Design review of a minibinder against a Myxococcus DUF2218 domain-containing protein

Target sequence, possibly a single domain of the protein: MGVRTKGRRRLHREGRLFIWWVDAADGPEKVLHVIADDKRFHVQYPLEQPAEEGFLAVVGREFPGLPDAGSCWIRVRVPTWDSTAVGPGFVRRLIDWALTPDKPLLRVDWRGKPEEGGDAPSH

Starting binder, 65 residues: SEEAERELERYRRDMSRYPGQRDQFERNYRRYRQITDPEEQRQFMRYMRLAYRMFRAWLEFNENQ

The site lay across the target's strands and neighboring loops. It offered the aromatic rings of Trp73 and Trp110, nonpolar residues such as Val31, Ile35 and Val59, and charged groups including Arg8, Asp23, Glu29, Arg75 and Arg111. The starting binder met this surface mainly through helix 3, with Gln24 reaching over from helix 2. All structures and binding effects described here were computed, and none was measured in a laboratory. Each mutant was built on and compared with the baseline, the best design up to that point.

The first mutant, Q24H, replaced the helix 2 glutamine that lay against target Trp73 and hydrogen-bonded to it. Predicted binding was essentially unchanged, and the starting design remained the baseline. Histidine kept the packing but lost the hydrogen bond. Other contacts shifted too, including a new salt bridge from binder Arg49 to target Glu29, so gains and losses may have balanced.

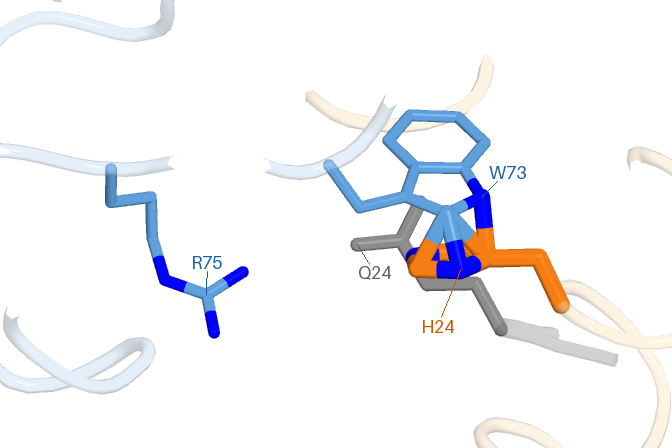
Q24H beside target Trp73 and Arg75, with the old side chain in gray, the new one in orange and target residues in blue. Dashes in these pictures mark polar contacts in a single prediction; some don't hold up in repeat predictions, and the text doesn't count them.

E40W+W58S changed two helix 3 residues: Glu40, which formed a salt bridge with target Arg111, and Trp58, which rested on target Val59. The pair was predicted to impair binding and was dropped. The mutant could not be placed reliably on the target. Losing either the charge pair or the large nonpolar ring could have been responsible, and their effects were not separated.

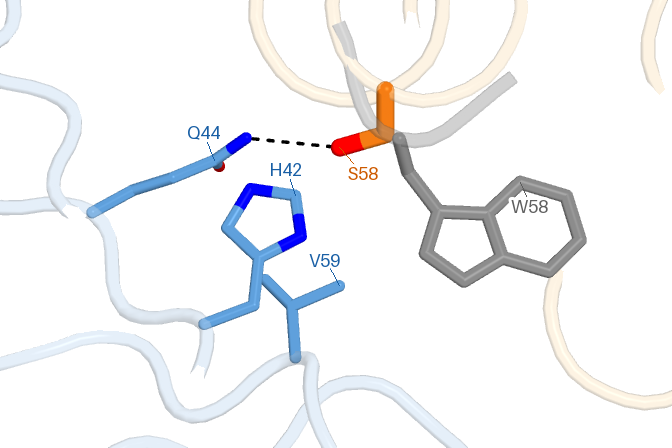
W58S with target His42, Gln44 and Val59.

In Y47S+L50A, the binder's original tyrosine touched target Trp73 and Trp110 and hydrogen-bonded to Arg75, while its leucine sat against target Val31 and Pro46. The calculation disfavored this mutant, and it was set aside. No dependable binding arrangement emerged. Shortening both side chains probably removed much of the packing along the middle of helix 3, though neither mutation could be blamed individually.

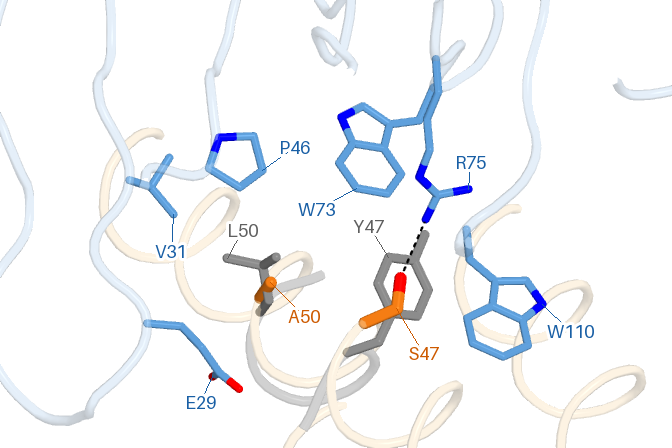
Y47S+L50A among target Val31, Pro46, Trp73, Arg75 and Trp110.

Q65D altered the binder's last residue, which only grazed target Gly2. The mutation was predicted to be harmless but offered no advantage and was not kept. Aspartate found no lasting partner on the target, as might be expected at a mobile chain end.

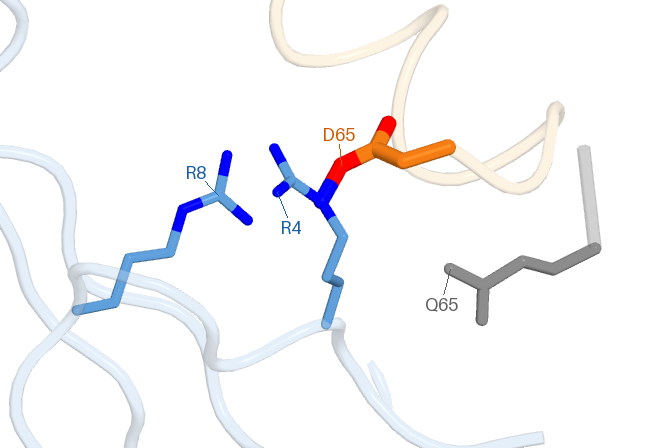
Q65D near target Arg4 and Arg8, with the old binder laid onto the new pose.

R53K exchanged a helix 3 arginine that leaned on target Glu29 and hydrogen-bonded to the backbone of Asp23 and Glu29. The calculation had no clear preference, so arginine stayed. Lysine retained the bond to the Glu29 backbone and packed against Asp23, forming a salt bridge with it. Either long, positive side chain appeared to suit this acidic stretch of the target.

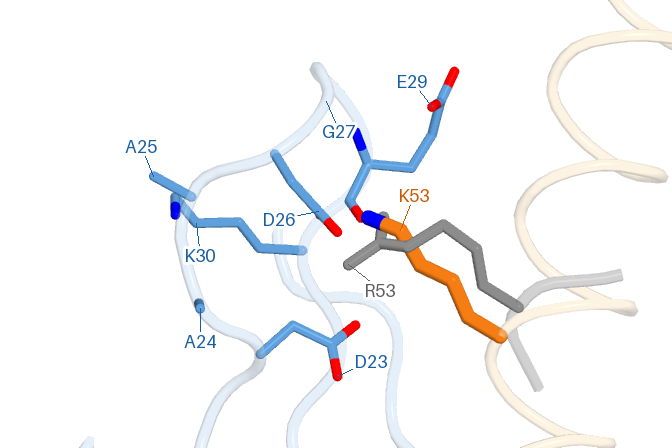
R53K beside target Asp23, Asp26 and Glu29.

R31H+F61W involved binder Arg31, in faint contact with target Trp110, and binder Phe61, which lay among target Val3, Arg8, Trp21 and Ile35. The result was an equivalent predicted binder, leaving the baseline in place. His31 remained at the fringe of Trp110, while Trp61 touched target Arg8, Trp21, Ile35 and Lys39. The larger ring seemed mainly to trade one neighbor for another.

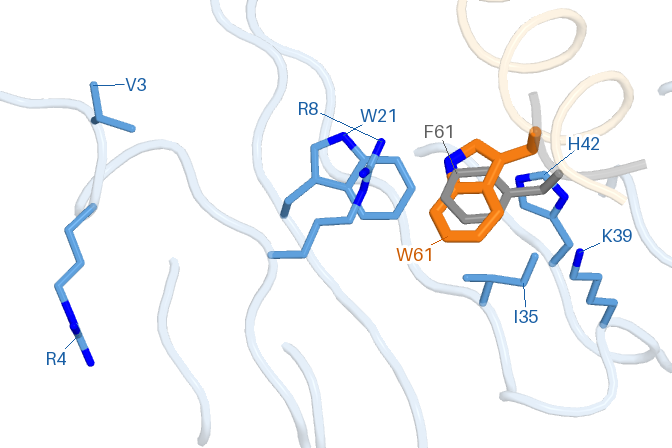
F61W with target Val3, Arg8, Trp21, Ile35 and Lys39.

W58M put methionine in place of the binder tryptophan that covered target Val59. This was a predicted loss and was not carried forward. The modelled complex was too uncertain to assign new contacts. A flexible nonpolar chain apparently could not replace the broad indole ring, which also fitted the earlier result for the mutant containing W58S.

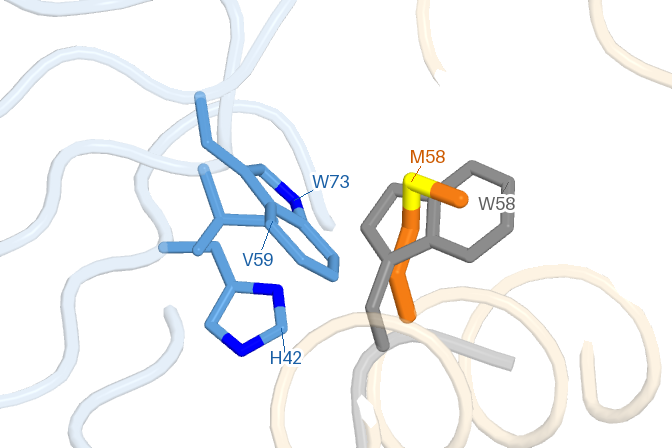
W58M near target His42, Val59 and Trp73.

R31N changed only the helix 2 arginine at the edge of target Trp110. Predicted binding stayed about level, and the baseline was retained. The binder's placement was uncertain, however, so contacts could not explain the result. At most, it suggested that arginine had been adding little there.

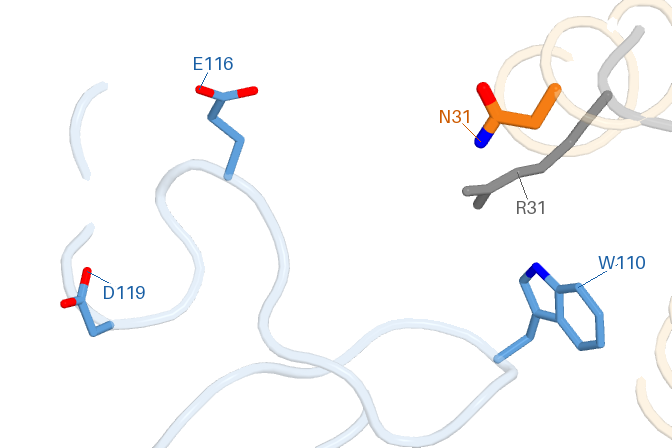
R31N with target Trp110, Glu116 and Asp119.

M54L replaced a helix 3 methionine that contacted target Val31 and Gln44 and hydrogen-bonded to Gln44 through its own backbone. The mutation was predicted to be harmful, and methionine stayed. No trustworthy pose was found. Leucine is similarly nonpolar but shorter and branched, and it may have fitted poorly with the surrounding interface as it stood.

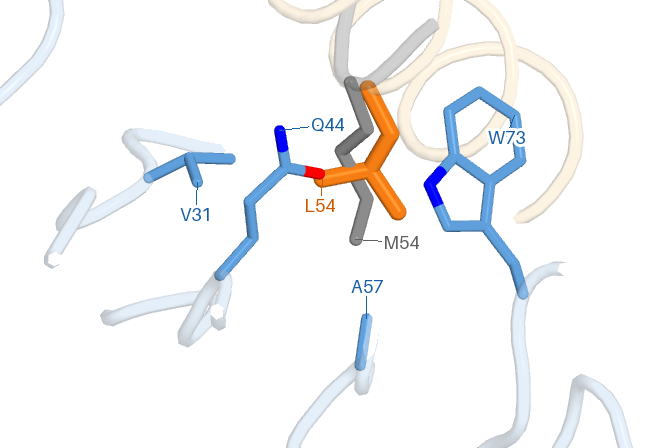
M54L among target Val31, Gln44, Ala57 and Trp73.

M54Q substituted glutamine for the same methionine lying against target Val31 and Gln44. It gave a poorer predicted binder and was discarded. Again the binding geometry was unresolved. Glutamine has roughly the reach of methionine, but its polar amide was plausibly a poor match for a partly nonpolar surface.

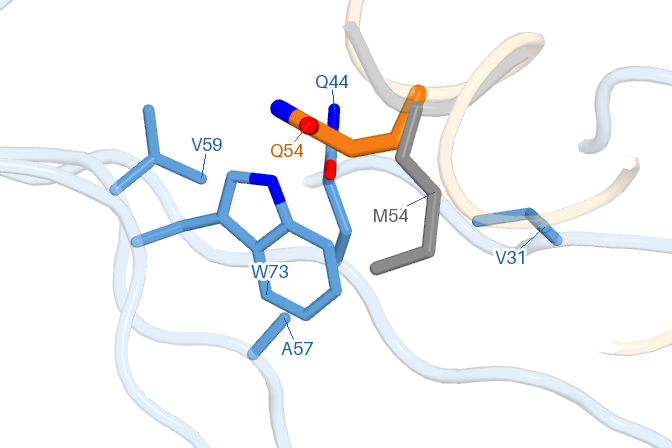
M54Q laid onto the earlier design's pose, with target Val31, Gln44, Ala57, Val59 and Trp73.

F44Y+F61I changed two helix 3 phenylalanines, Phe44 on target Trp110 and Phe61 on target Val3, Arg8, Trp21 and Ile35. Together they were predicted to be neutral, and neither was adopted. Tyr44 still met Trp110, whereas Ile61 reached only Ile35. Binder Arg31 also came near the like charge of target Arg111. Tolerance of the smaller residue suggested that the broad contacts of Phe61 were not essential.

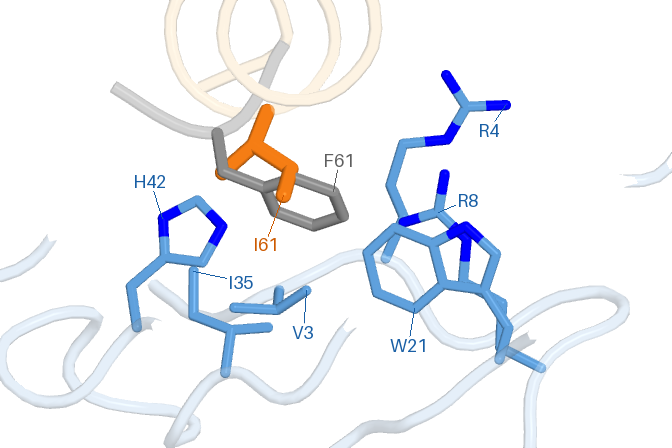
F61I beside target Val3, Arg8, Trp21 and Ile35.

Q65I placed a nonpolar residue at the binder's terminus, where glutamine had brushed target Gly2. There was no appreciable predicted gain or loss, and the baseline stood. Isoleucine made no persistent target contact, although binder Phe61 picked up target His42. As with aspartate, the position seemed too peripheral for its chemistry to matter.

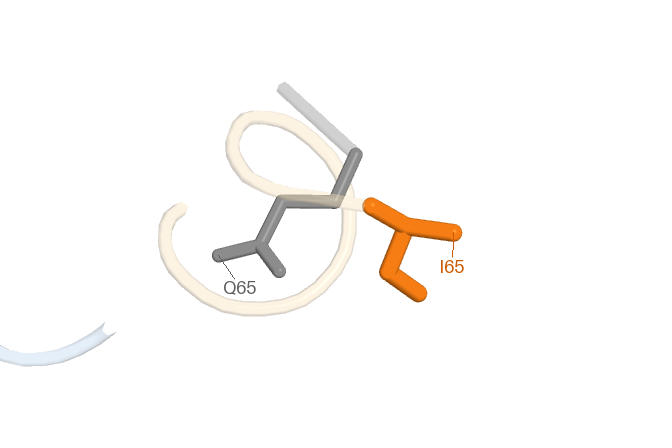
Q65I with the old binder laid onto the new pose and no target residue close enough to draw.

R31H+L50Y combined a mutation of the binder arginine skimming target Trp110 with one of the binder leucine resting on target Val31 and Pro46. The calculation rated it about equal to the baseline, and it was not kept. Its pose was unreliable, so the result gave only weak evidence that a larger ring could fit at position 50.

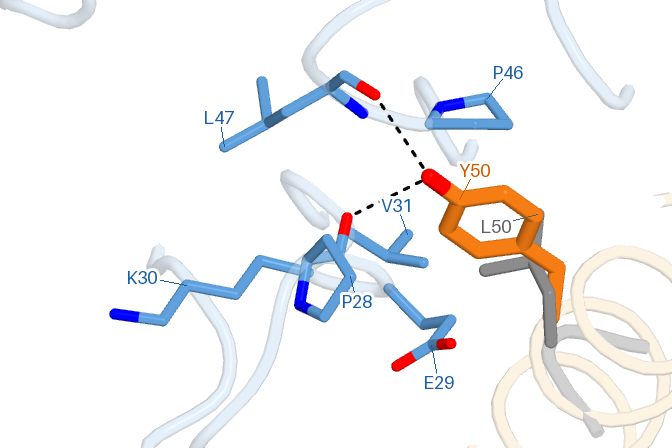
L50Y with target Glu29, Val31 and Pro46.

Q21F replaced a helix 2 glutamine that scarcely reached target Trp73. It was predicted to improve binding by a large margin and became the new baseline. Phe21 packed against target Cys72 and Trp73. Around it, binder Met15 and Phe55 gained contact with Trp73, and binder Gln24 with Cys72. Some contacts elsewhere lapsed, including binder Gln43 with target Trp110 and binder Phe61 with target Arg8. The likely benefit was a nonpolar cluster enclosing Trp73, drawing on all three binder helices.

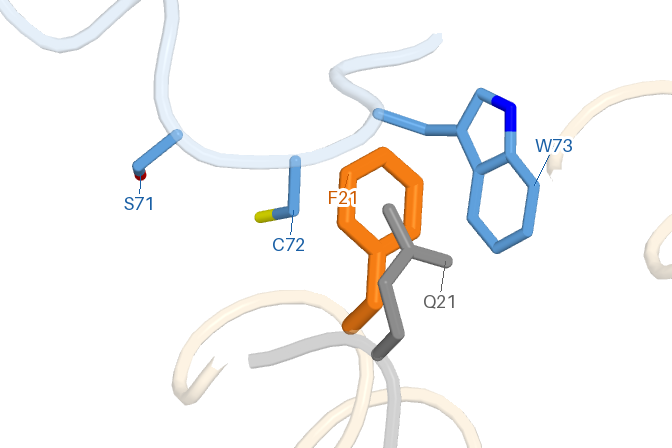
Q21F beside target Ser71, Cys72 and Trp73.

R31E reversed the charge of binder Arg31, which in the Phe21 baseline sat close to target Arg111. The calculation favored the mutation, and it was carried forward with Q21F. Glu31 formed a salt bridge with Arg111, and the bridge from binder Glu40 to that arginine, seen in the starting design, reappeared. Binder Gln24 also gained hydrogen bonds to target Arg75 and the Trp73 backbone. Turning repulsion into attraction probably explained the gain. The earlier histidine and asparagine, tried on the starting design, had supplied no negative charge.

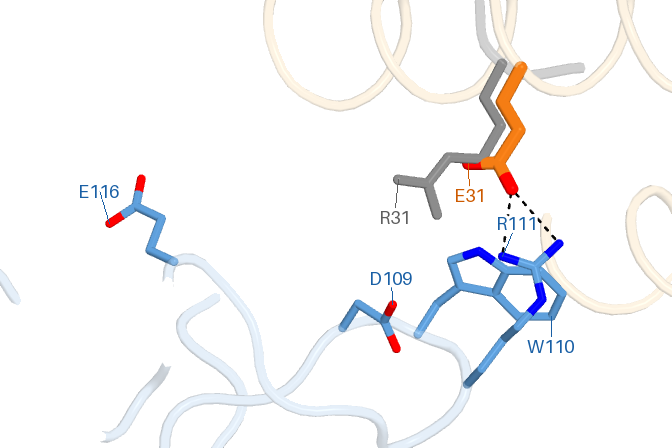
R31E with target Asp109, Trp110, Arg111 and Glu116.

M54L+F61A changed two residues of helix 3. In this baseline, Met54 touched target Val31, Gln44, Pro46 and Trp73 and kept its backbone hydrogen bond to Gln44, while Phe61 lay on target Val3, Trp21 and Ile35. The pair was predicted to be helpful, and both mutations joined the baseline. The binder shifted on the target, bringing Leu54 against target Gln44, Ala57 and Val59 and letting the Ala61 backbone hydrogen-bond to target Lys39. Binder Phe21 now reached target Val59, binder Arg27 met target His123, and binder Glu31 hydrogen-bonded to target Trp110. In exchange, binder Gln24, Leu50 and Phe55 lost their respective contacts with target Arg75, Val31 and Trp73.

M54L alone had been a predicted loss on the starting design. Removing the bulky ring at position 61 may have let the helix settle where leucine fitted. However, Q21F and R31E were also present by then, and F61A was never tried alone, so the gain could not be assigned to either mutation.

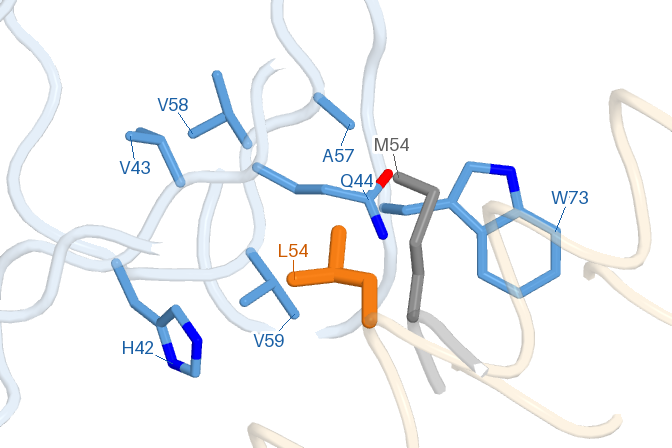
M54L among target Gln44, Ala57, Val59 and Trp73.

F25L trimmed a helix 2 phenylalanine that made only glancing contact with target Trp73. The mutant was a comparable predicted binder and did not displace the baseline. Leucine was just as marginal to Trp73, suggesting that the interface had little need of a ring at this position.

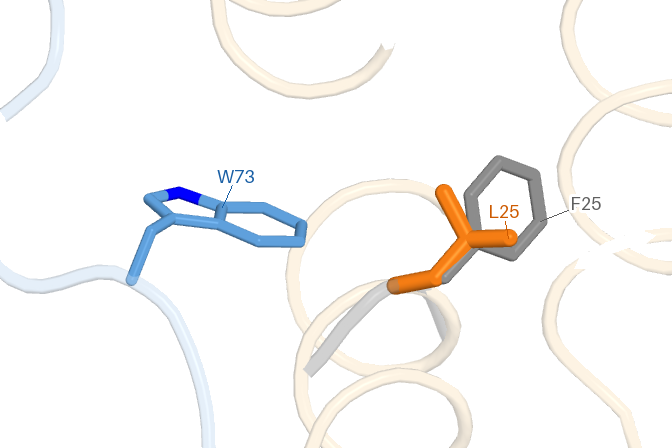
F25L near target Trp73.

I35T introduced threonine in the binder loop between helices 2 and 3, where isoleucine lay against target Trp110. The change was predicted to be harmless, with no gain to carry forward. Thr35 preserved the contact. Binder Gln43 gained a hydrogen bond to the Trp110 backbone and binder Tyr47 met target Trp73, while binder Glu31 stopped packing against Trp110. A smaller branched side chain appeared sufficient here.

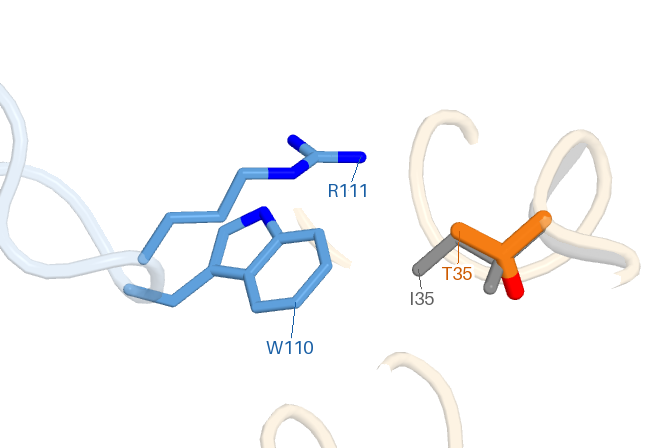
I35T beside target Trp110 and Arg111.

F21M exchanged the binder ring that contacted target Val59, Cys72 and Trp73 for methionine. A large predicted loss followed, and phenylalanine was retained. Met21 lost that packing and merely brushed target Ser71. Since neither glutamine nor methionine had filled this spot, the flat, rigid shape of the ring probably mattered beyond its nonpolar character.

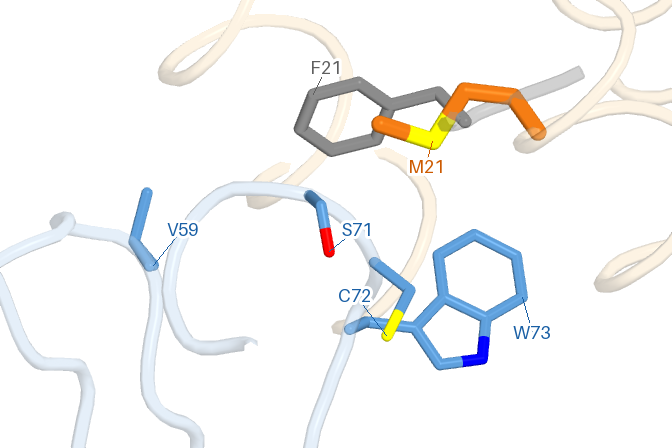
F21M with target Val59, Ser71, Cys72 and Trp73.

The best design overall carried Q21F+R31E+M54L+F61A. It was a far better predicted binder than the starting design, and its interface was modelled with confidence.

Final binder sequence: SEEAERELERYRRDMSRYPGFRDQFERNYREYRQITDPEEQRQFMRYMRLAYRLFRAWLEANENQ

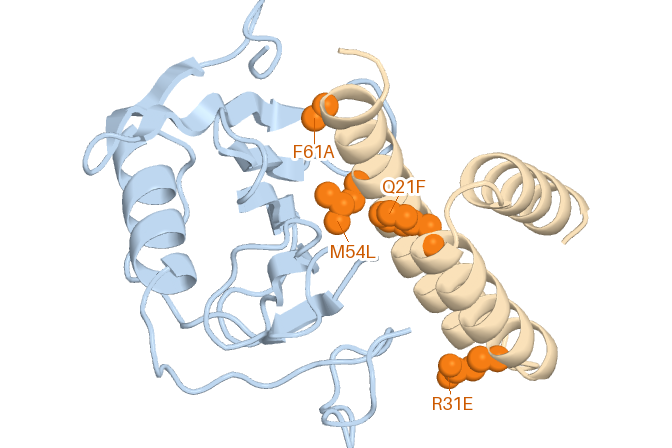
The whole final complex, with the target in pale blue, the binder in pale orange and the side chains that differ from the start as orange spheres.

The predictions most clearly favored a binder that enclosed target Trp73, with an aromatic ring at binder position 21 supported by Met15, Gln24, Met48 and Ala51. A second patch formed around target Trp110, involving binder Glu31, Ile35, Glu40, Gln43, Phe44 and Tyr47. An acidic residue was favored at position 31, near target Arg111, although in the final model Glu31 hydrogen-bonded to Trp110 and Glu40 supplied the salt bridge. Along binder helix 3, the calculations supported a long positive side chain at 53 facing target Asp23 and Glu29, a nonpolar one at 54, and tryptophan at 58 against target Val59. Leucine at 54 was favored only alongside Ala61, in a binder that already carried Phe21 and Glu31.

The predictions argued against methionine at binder position 21 or 58, glutamine at 54, shrinking Tyr47 and Leu50 together, and the combination E40W+W58S. They were largely indifferent to the substitutions tried at binder positions 24, 25, 35 and 65, which appeared to leave the most freedom in the choice of side chain.